Researcher: This site asks a binder to cover greasy patches on helices while satisfying the acidic side chains right beside them, which are costly to bury without hydrogen-bond partners. The target is the exodeoxyribonuclease 7 small subunit, and the binder is a nanobody.

The target sequence is: MSEEEHKEHAPTFEEAMEHLEQIVTKLEENDVPLEKAIDLFQEGMALSKICHDKLESVSKKMDQMISSDGESKPFTLREDDQQ

The starting nanobody is: QVQLVESGGGLVQAGGSLRLSCAASGRTSSTKAYGWFRQAPGKEREFVAAILVITGYTYYADSVKGRFTISRDNAKNTVYLQMNSLKPEDTAVYYCAAGEPIELLNDDTENVDYWGQGTQVTVSS

In silico complex, binder last:
């Protein structure tokens, strides 16, 4: 599995997670006005969705690898599939 | 209704710099993110950069990291893309985009709320 998956579109999982953590920290401050809190929460939800999607993508690739290992190696990589 | 007008495109030699501007007007208070996309001849429109309105966090495509900087002037509702160390492969029409963070960041261009008309950037070798 040496694909170009590490060339993910921005944000990367690390970027999104880091920024999500920073948003959570801002929301935990004692004096956050309600309107600002709602706006910060909305950005946090978008970043959370992005983190989720990236984890789901990894999970799907692991399922593909497990399925390939559990079946004959030729199912996924054989050229005679084209016949 | 949001209108986006790009400017600052042009012809530049490789290694040069350009600064694109995107003036946003209309009901911009509901827009949560701005970004830049580009489309070279014969290619699909691709993500370049985005900035989130509330936090100001920025994100970049791998191909432009370290060379391009997106910024926003809140008072003028204007988004900028500073493009340095330009390469011939940066040649494209550059489009300003406005909408929700998830639409811009997941490259969900069909659901992006607003697009500008585009500005041509040509980088000569």
């Amino acid at each position: 599995m040496s694909e170009e998956e590490h060339k993910e579109h921005a944000p990367t999982f690390e970027e999104a997670m880091e920024h999500l953590e920073q948003i959570v920290t801002k929301l935990e401050e004692n004096d956050v006005p309600l309107e600002k809190a709602i706006d910060l929460f909305q950005e946090g939800m978008a970043l959370s969705k992005i983190c989720h999607d990236k984890l789901e993508s990894v999970s799907k690739k692991m399922d593909q690898m497990i399925s390939s290992d559990g079946e004959s190696k030729p199912f996924t990589l054989r050229e005679d599939d084209q016949q | 209704q949001v209108q986006l007008v790009e400017s600052g495109g042009g012809l530049v030699q490789a290694g040069g710099s350009l600064r694109l501007s995107c003036a946003a007007s209309g009901r911009t208070s509901s827009t949560k993110a701005y970004g830049w996309f580009r489309q070279a001849p014969g290619k699909e429109r691709e993500f370049v950069a985005a900035i989130l309105v509330i936090t100001g966090y920025t994100y970049y495509a791998d191909s432009v990291k370290g060379r391009f900087t997106i910024s926003r002037d809140n008072a003028k509702n204007t988004v900028y893309l500073q493009m340095n160390s330009l390469k011939p492969e940066d040649t494209a029409v550059y489009y300003c985009a406005a909408g929700e963070p998830i639409e811009l960041l997941n490259d969900d261009t069909e659901n992006v709320d607003y697009w500008g008309q585009g500005t041509q950037v040509t980088v000569s070798s």

How do they meet?

Modeller: Every structure here is computed, and each outcome comes from comparing predicted interfaces, with nothing measured. Nanobody numbering is sequential. Its CDR2 loop, including positions 52 to 59, surrounds target Glu43 and reaches target His19, Gln22 and Ile23. Its CDR3, around positions 101 to 108, lies along target Ala46, Lys49, Ile50 and Asp53. Each trial is built on, and compared with, the incumbent, the best design so far.

Researcher: What is the expected affinity change for Y57F with Y59H?

Modeller: A decrease, so the starting design stays. Binder Tyr57 hydrogen-bonds to target Gln22, and binder Tyr59 to target His19. Removing both hydroxyls may be the cost, but the variant cannot be placed reliably enough to tell.

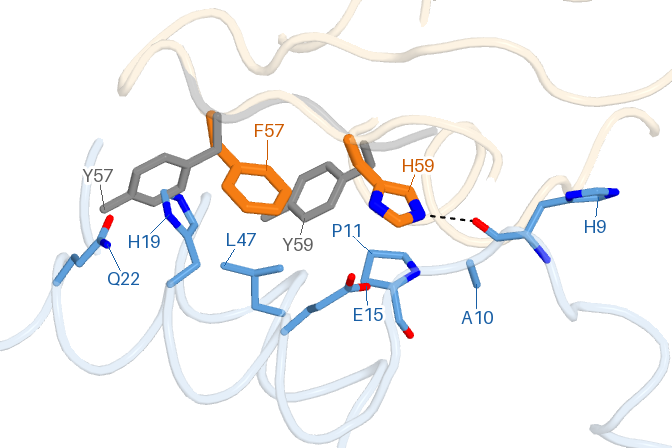
Y57F and Y59H near target Pro11, His19 and Gln22, with old side chains gray, new ones orange and target residues blue. Here and below, any dashes link polar atoms that lie close in one sampled model; some don't hold up in repeat predictions, and the text doesn't count them.

Researcher: What's the binding outcome of L52H with L105I?

Modeller: A predicted reduction. Binder His52 adds target His19 to its Glu43 contact, while binder Ile105 leaves target Pro11 and Ile50 for Ala10. The nanobody shifts, gaining hydrogen bonds to target His19 and Glu15 but separating its Ile54 from target Glu43, apparently a poor exchange.

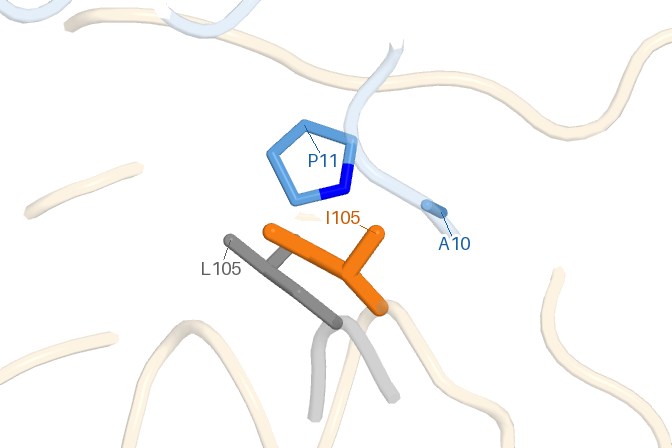
L105I near target Ala10 and Pro11, with the old binder laid onto the new pose.

Researcher: Does I54T with N106Q improve binding to the target?

Modeller: Yes, in the prediction, and both carry forward. Binder Thr54 keeps isoleucine's contacts with target Asp39, Leu40 and Glu43, and its hydroxyl adds a hydrogen bond to Glu43. The longer binder Gln106 still bonds to target Asp53 and now reaches Ile50. Either substitution could account for the gain.

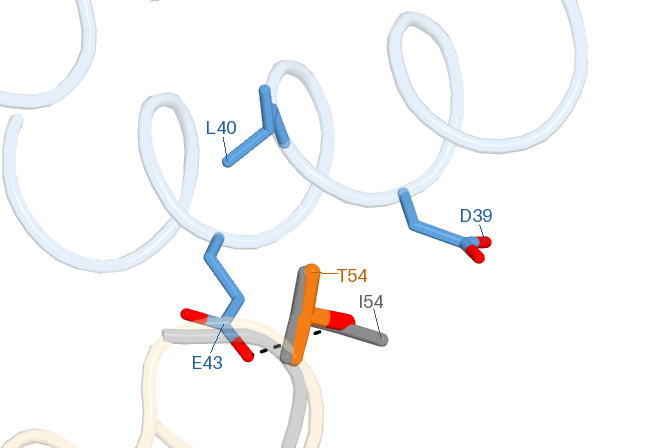
I54T beside target Asp39, Leu40 and Glu43.

Researcher: What affinity change is expected from Y57L, P101Y and I102W?

Modeller: A large decrease, with no dependable placement. The binder loses the ring lying against target His19, Gln22 and Ile23, while CDR3 gains bulky rings where it meets target Ala46, Lys49 and Ile50. Lost packing and crowding are both plausible.

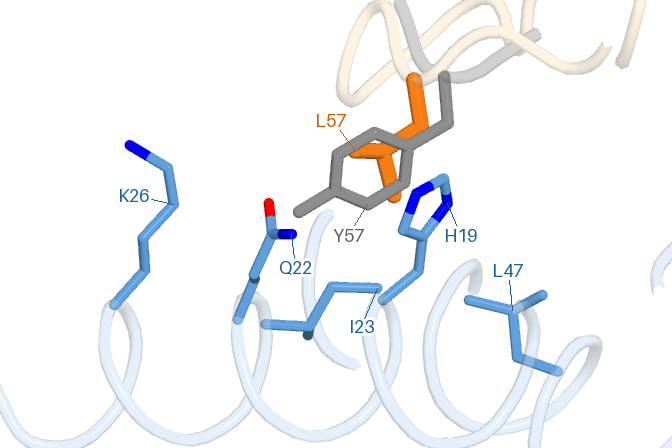
Y57L near target His19, Gln22 and Ile23.

Researcher: How does binding fare with T55R and L105F?

Modeller: It is predicted to fall sharply, and the new contacts are uncertain. Binder Thr55 sits against target Ile23 and hydrogen-bonds to Glu43, while binder Leu105 covers target Pro11 and Ile50. Arginine might seem a natural partner for glutamate, but it is long, and target Lys26 is nearby.

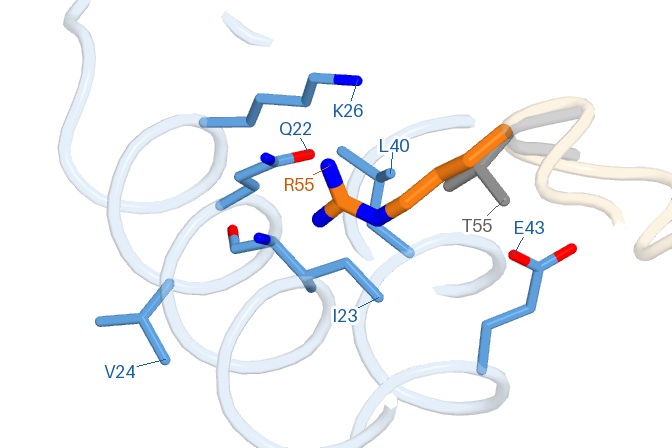
T55R near target Ile23, Lys26 and Glu43, with the variant laid onto the earlier pose.

Researcher: Do I102N and L105F improve binding?

Modeller: No, modelled binding is worse. Binder Phe105 keeps target Pro11 and Ile50, adding Ala10 and a backbone hydrogen bond with His9. But binder Asn102 only grazes target Lys49 and Ile50, where isoleucine packs, and binder Gln106 loses target Ile50 and Asp53. A short polar group probably suits that patch poorly.

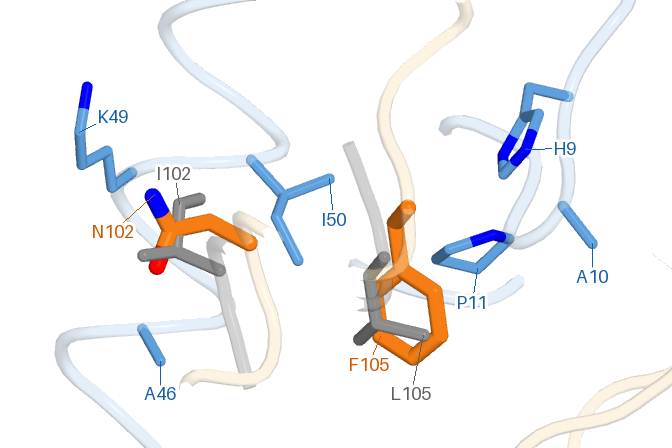
I102N and L105F near target His9, Pro11, Lys49 and Ile50.

Researcher: What is the expected affinity change for L52I with P101V?

Modeller: A large decrease. Binder Leu52 rests against target Glu43, and binder Pro101 against target Ala46. The variant has no reliable arrangement to inspect, though moving a branch point or releasing proline's constraint could reshape a loop even when the chemistry stays nonpolar.

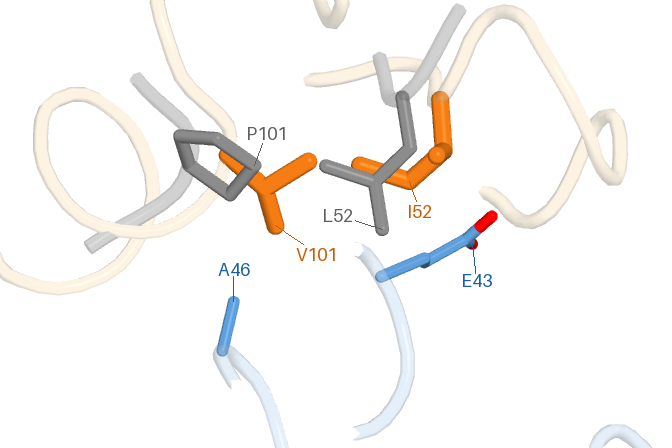
L52I and P101V beside target Glu43 and Ala46.

Researcher: What's the binding outcome of T54I with Q106T?

Modeller: A computed reduction. Restoring binder Ile54 removes the hydroxyl bond to target Glu43, and the shorter binder Thr106 loses target Asp53 and merely brushes Ile50. Binder Asp62 also approaches target Glu8, a like charge. This supports the value of the incumbent's hydrogen bonds without separating them.

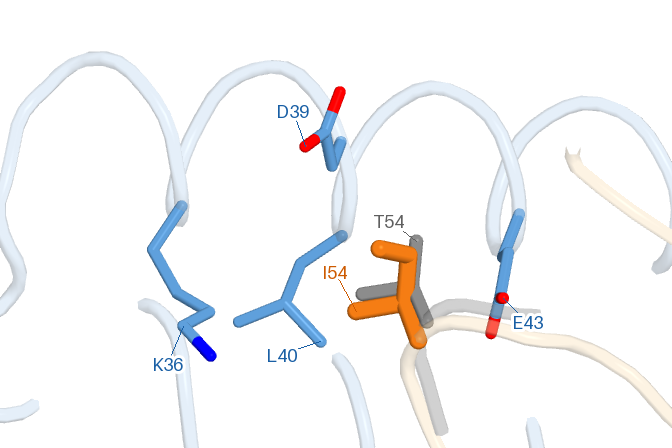
T54I beside target Asp39, Leu40 and Glu43.

Researcher: Does L105F with Q106T improve binding?

Modeller: No, predicted binding is much worse, and the nanobody's position is unresolved. Binder Leu105 and Gln106 both contact target Ile50, and the glutamine bonds to target Asp53. Enlarging one while shortening its neighbour may upset that shared fit.

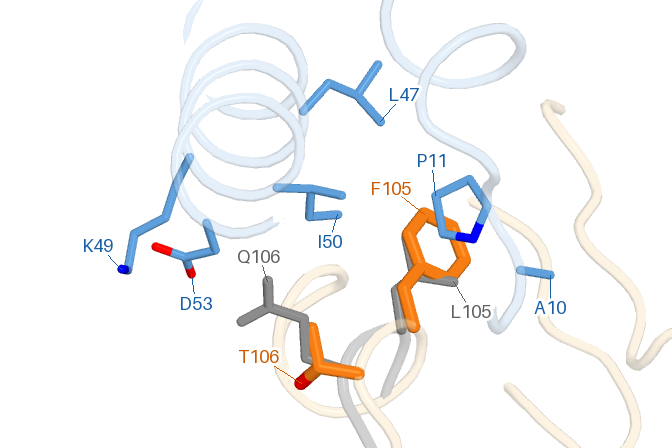
L105F and Q106T near target Pro11, Ile50 and Asp53, overlaid on the earlier pose.

Researcher: What should happen to affinity with T55F and P101M?

Modeller: A steep drop is predicted, without a trustworthy structure. Phenylalanine cannot reproduce binder Thr55's side-chain bond to target Glu43, and methionine replaces the binder's proline beside target Ala46. An awkward ring or a loosened CDR3 could be responsible.

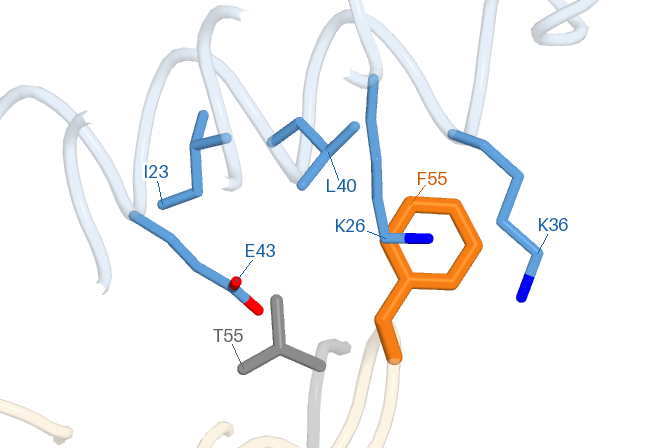
T55F near target Ile23, Leu40 and Glu43.

Researcher: What's the binding outcome of T55M, Y57F and D108Y?

Modeller: A predicted improvement, and all three join the incumbent. Binder Met55 gives up threonine's side-chain bond to target Glu43 but keeps the backbone one and reaches Leu40. Binder Phe57 loses the bond to target Gln22, retains the ring's packing and adds Leu47. Binder Tyr108 skims target Ala10, whereas aspartate has no stable contact. Nonpolar contact may outweigh the lost bonds, though no substitution can be credited alone.

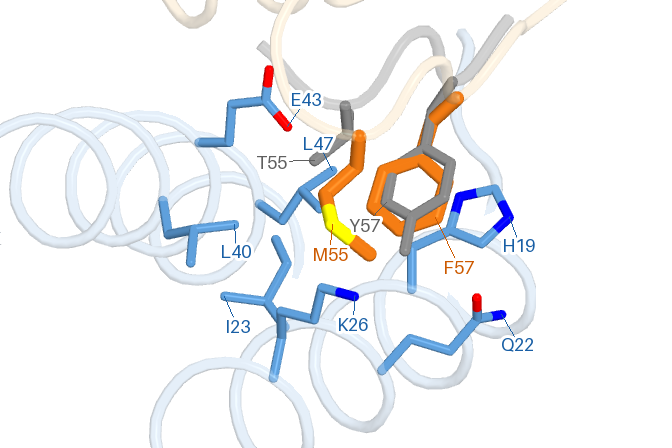
T55M and Y57F near target Gln22, Leu40, Glu43 and Leu47.

Researcher: Does I102L with L105F improve binding?

Modeller: Yes, by prediction, and both are kept. Binder Leu102 touches target Ala46 and Lys49, as the incumbent's isoleucine does, and adds Ile50. Binder Phe105 covers target Pro11 and Ile50 like the leucine it replaces. Binder Gln106 and Asp107 now engage target His9, and binder Tyr108 meets target Lys49, although binder Phe57 loses target Leu47. Since L105F also appears in losing variants, its companions seem to matter.

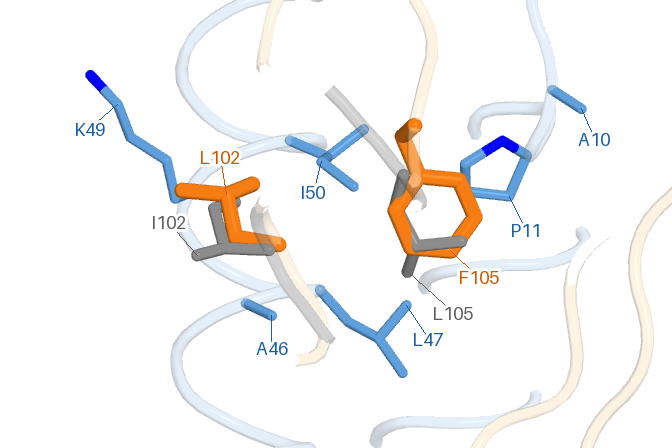
I102L and L105F near target Pro11, Ala46, Lys49 and Ile50.

Researcher: What is the expected affinity change for P101E with L102R?

Modeller: A large decrease. Binder Pro101 lies against target Glu43 in this incumbent, and its glutamate replacement finds no lasting partner, perhaps through repulsion. Binder Arg102 abandons target Ala46, Lys49 and Ile50 for Gln22. The backbone bond from binder Val53 to target Glu43 also disappears.

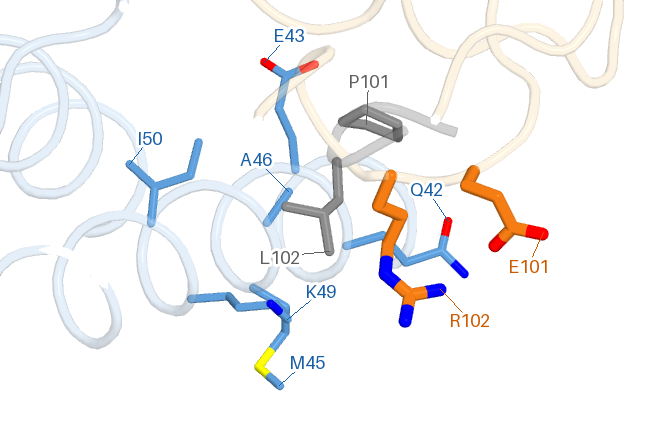
P101E and L102R near target Gln42, Glu43, Ala46 and Ile50.

Researcher: How does binding come out for V53G with Y59K?

Modeller: Much weaker in the prediction, with no settled placement. Glycine may loosen the backbone through which binder Val53 bonds to target Glu43. Lysine removes binder Tyr59's ring from target Pro11 and His19. Either could undermine CDR2.

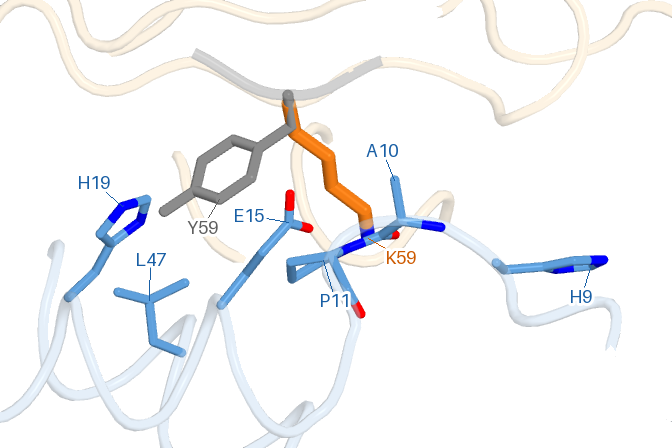
Y59K near target Pro11, Glu15 and His19, overlaid on the earlier pose.

Researcher: Do V53N, M55R and Y59K improve binding?

Modeller: No, it is predicted to be far worse, and the geometry is uncertain. Binder Val53 and Met55 both bond to target Glu43 through the backbone, and the methionine lies along target Gln22, Lys26 and Leu40. Arginine there could repel that lysine, but binder Tyr59's ring is lost too, so the cause stays open.

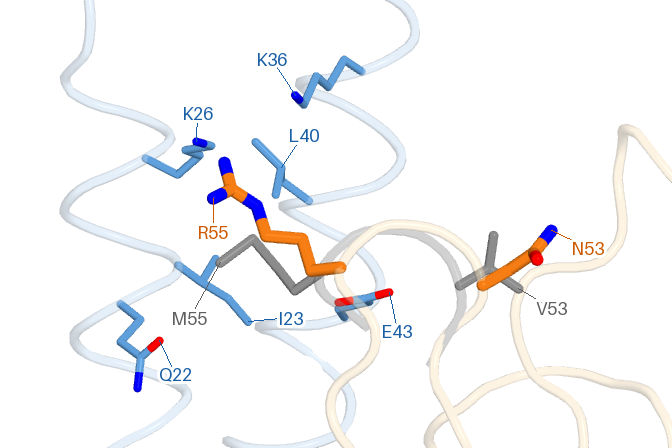
V53N and M55R near target Lys26, Leu40 and Glu43, overlaid on the earlier pose.

Researcher: What affinity change is expected for M55F with P101R?

Modeller: A large decrease, with no credible contacts to read. A rigid ring may fit poorly where flexible binder Met55 follows target Lys26 and Leu40. Arginine offers target Glu43 an opposite charge, but sacrifices binder Pro101's compact shape.

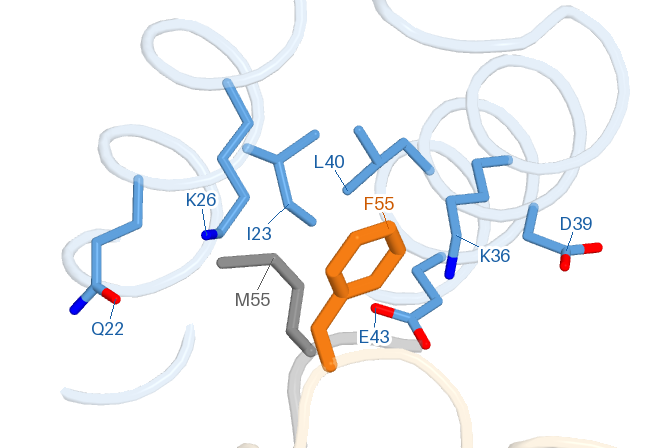
M55F near target Gln22, Lys26, Leu40 and Glu43.

Researcher: What's the binding outcome of V53F, F57M and F105L?

Modeller: A large predicted reduction, although each substituted position keeps its target partners. Elsewhere, binder Met55 gains target Ile23 but loses its backbone bond to Glu43, and binder Gln106 and Asp107 release target His9. These indirect losses may matter, but the contacts hardly explain so large a drop.

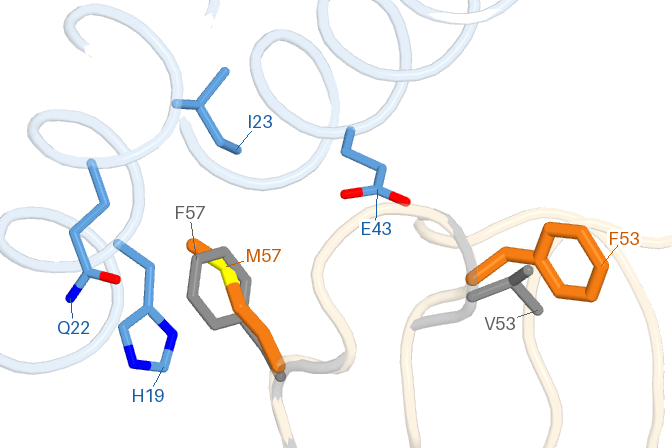
V53F and F57M near target His19, Gln22, Ile23 and Glu43.

Researcher: Does T54D with F105K improve binding?

Modeller: No, computed binding is much worse, and no clear arrangement emerges. Aspartate replaces binder Thr54's hydrogen-bond donor with a negative charge beside target Asp39 and Glu43. Lysine puts a charge where binder Phe105 covers nonpolar target Pro11 and Ile50. Both look like chemical mismatches.

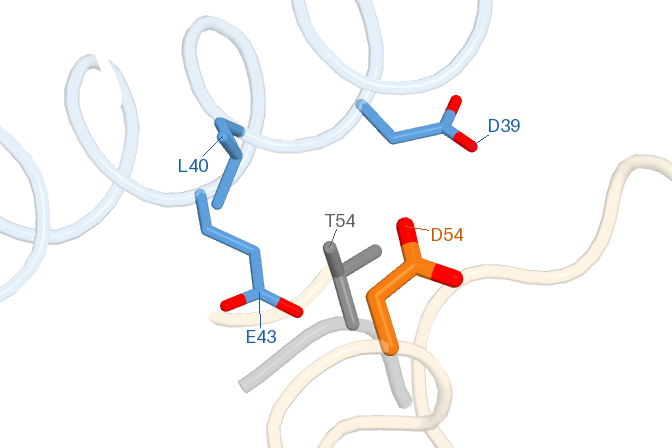
T54D near target Asp39, Leu40 and Glu43, overlaid on the earlier pose.

Researcher: What is the expected affinity change for K32N, V53K and F57A?

Modeller: A large decrease. Asparagine cannot keep the salt bridge from binder Lys32, in CDR1, to target Asp39. Alanine strips away the ring against target His19, Gln22 and Ile23, and lysine might disturb binder Val53's backbone bond to target Glu43. Without a reliable structure, these remain inferences.

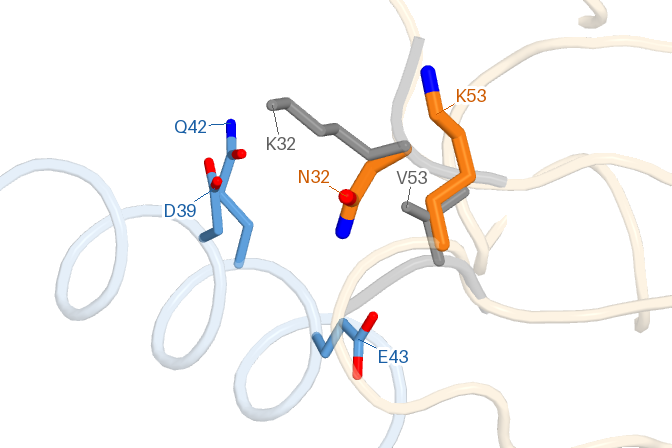
K32N and V53K near target Asp39, Gln42 and Glu43, overlaid on the earlier pose.

Researcher: Which design is best overall?

Modeller: The one carrying I54T, T55M, Y57F, I102L, L105F, N106Q and D108Y. It is predicted to bind far better than the start, with a confidently modelled interface.

Its sequence is: QVQLVESGGGLVQAGGSLRLSCAASGRTSSTKAYGWFRQAPGKEREFVAAILVTMGFTYYADSVKGRFTISRDNAKNTVYLQMNSLKPEDTAVYYCAAGEPLELFQDYTENVDYWGQGTQVTVSS

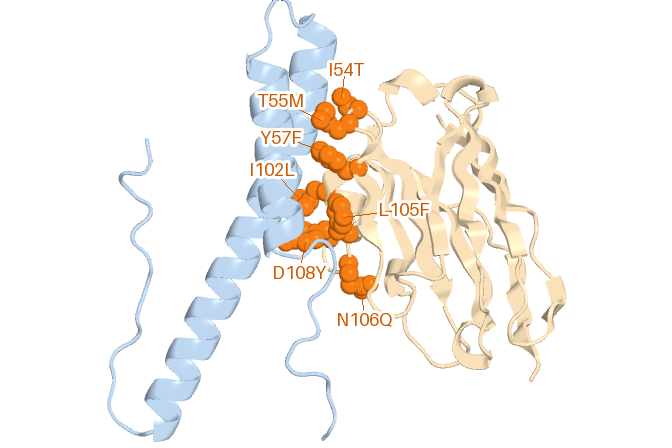
The whole final complex, with the target pale blue, the binder pale orange and side chains that differ from the start as orange spheres.

Researcher: What does this target want from a binder?

Modeller: The predictions favor hydrogen bonds around target Glu43, from the binder's backbone at 53 and 55 and a small hydroxyl side chain at 54. They favor flexible binder Met55 over target Leu40, and aromatic rings at binder 57 and 59 around target His19. Binder Lys32 and Lys65 supply salt bridges to target Asp39 and Glu15.

In CDR3, they favor keeping Pro101, with nonpolar Leu102 and Phe105 covering target Ala46, Ile50 and Pro11. Binder Gln106 and Asp107 meet target His9, while binder Tyr108 lies against target Lys49 and Ile50 and bonds to Asp53.

They disfavor variants that put new charges at binder 54, 55, 102 or 105, place a ring at 55, remove the rings at 57 or 59, or replace Leu52, Val53 or Pro101. Every trial combines substitutions, so these preferences are firmer for the combinations than for any single position.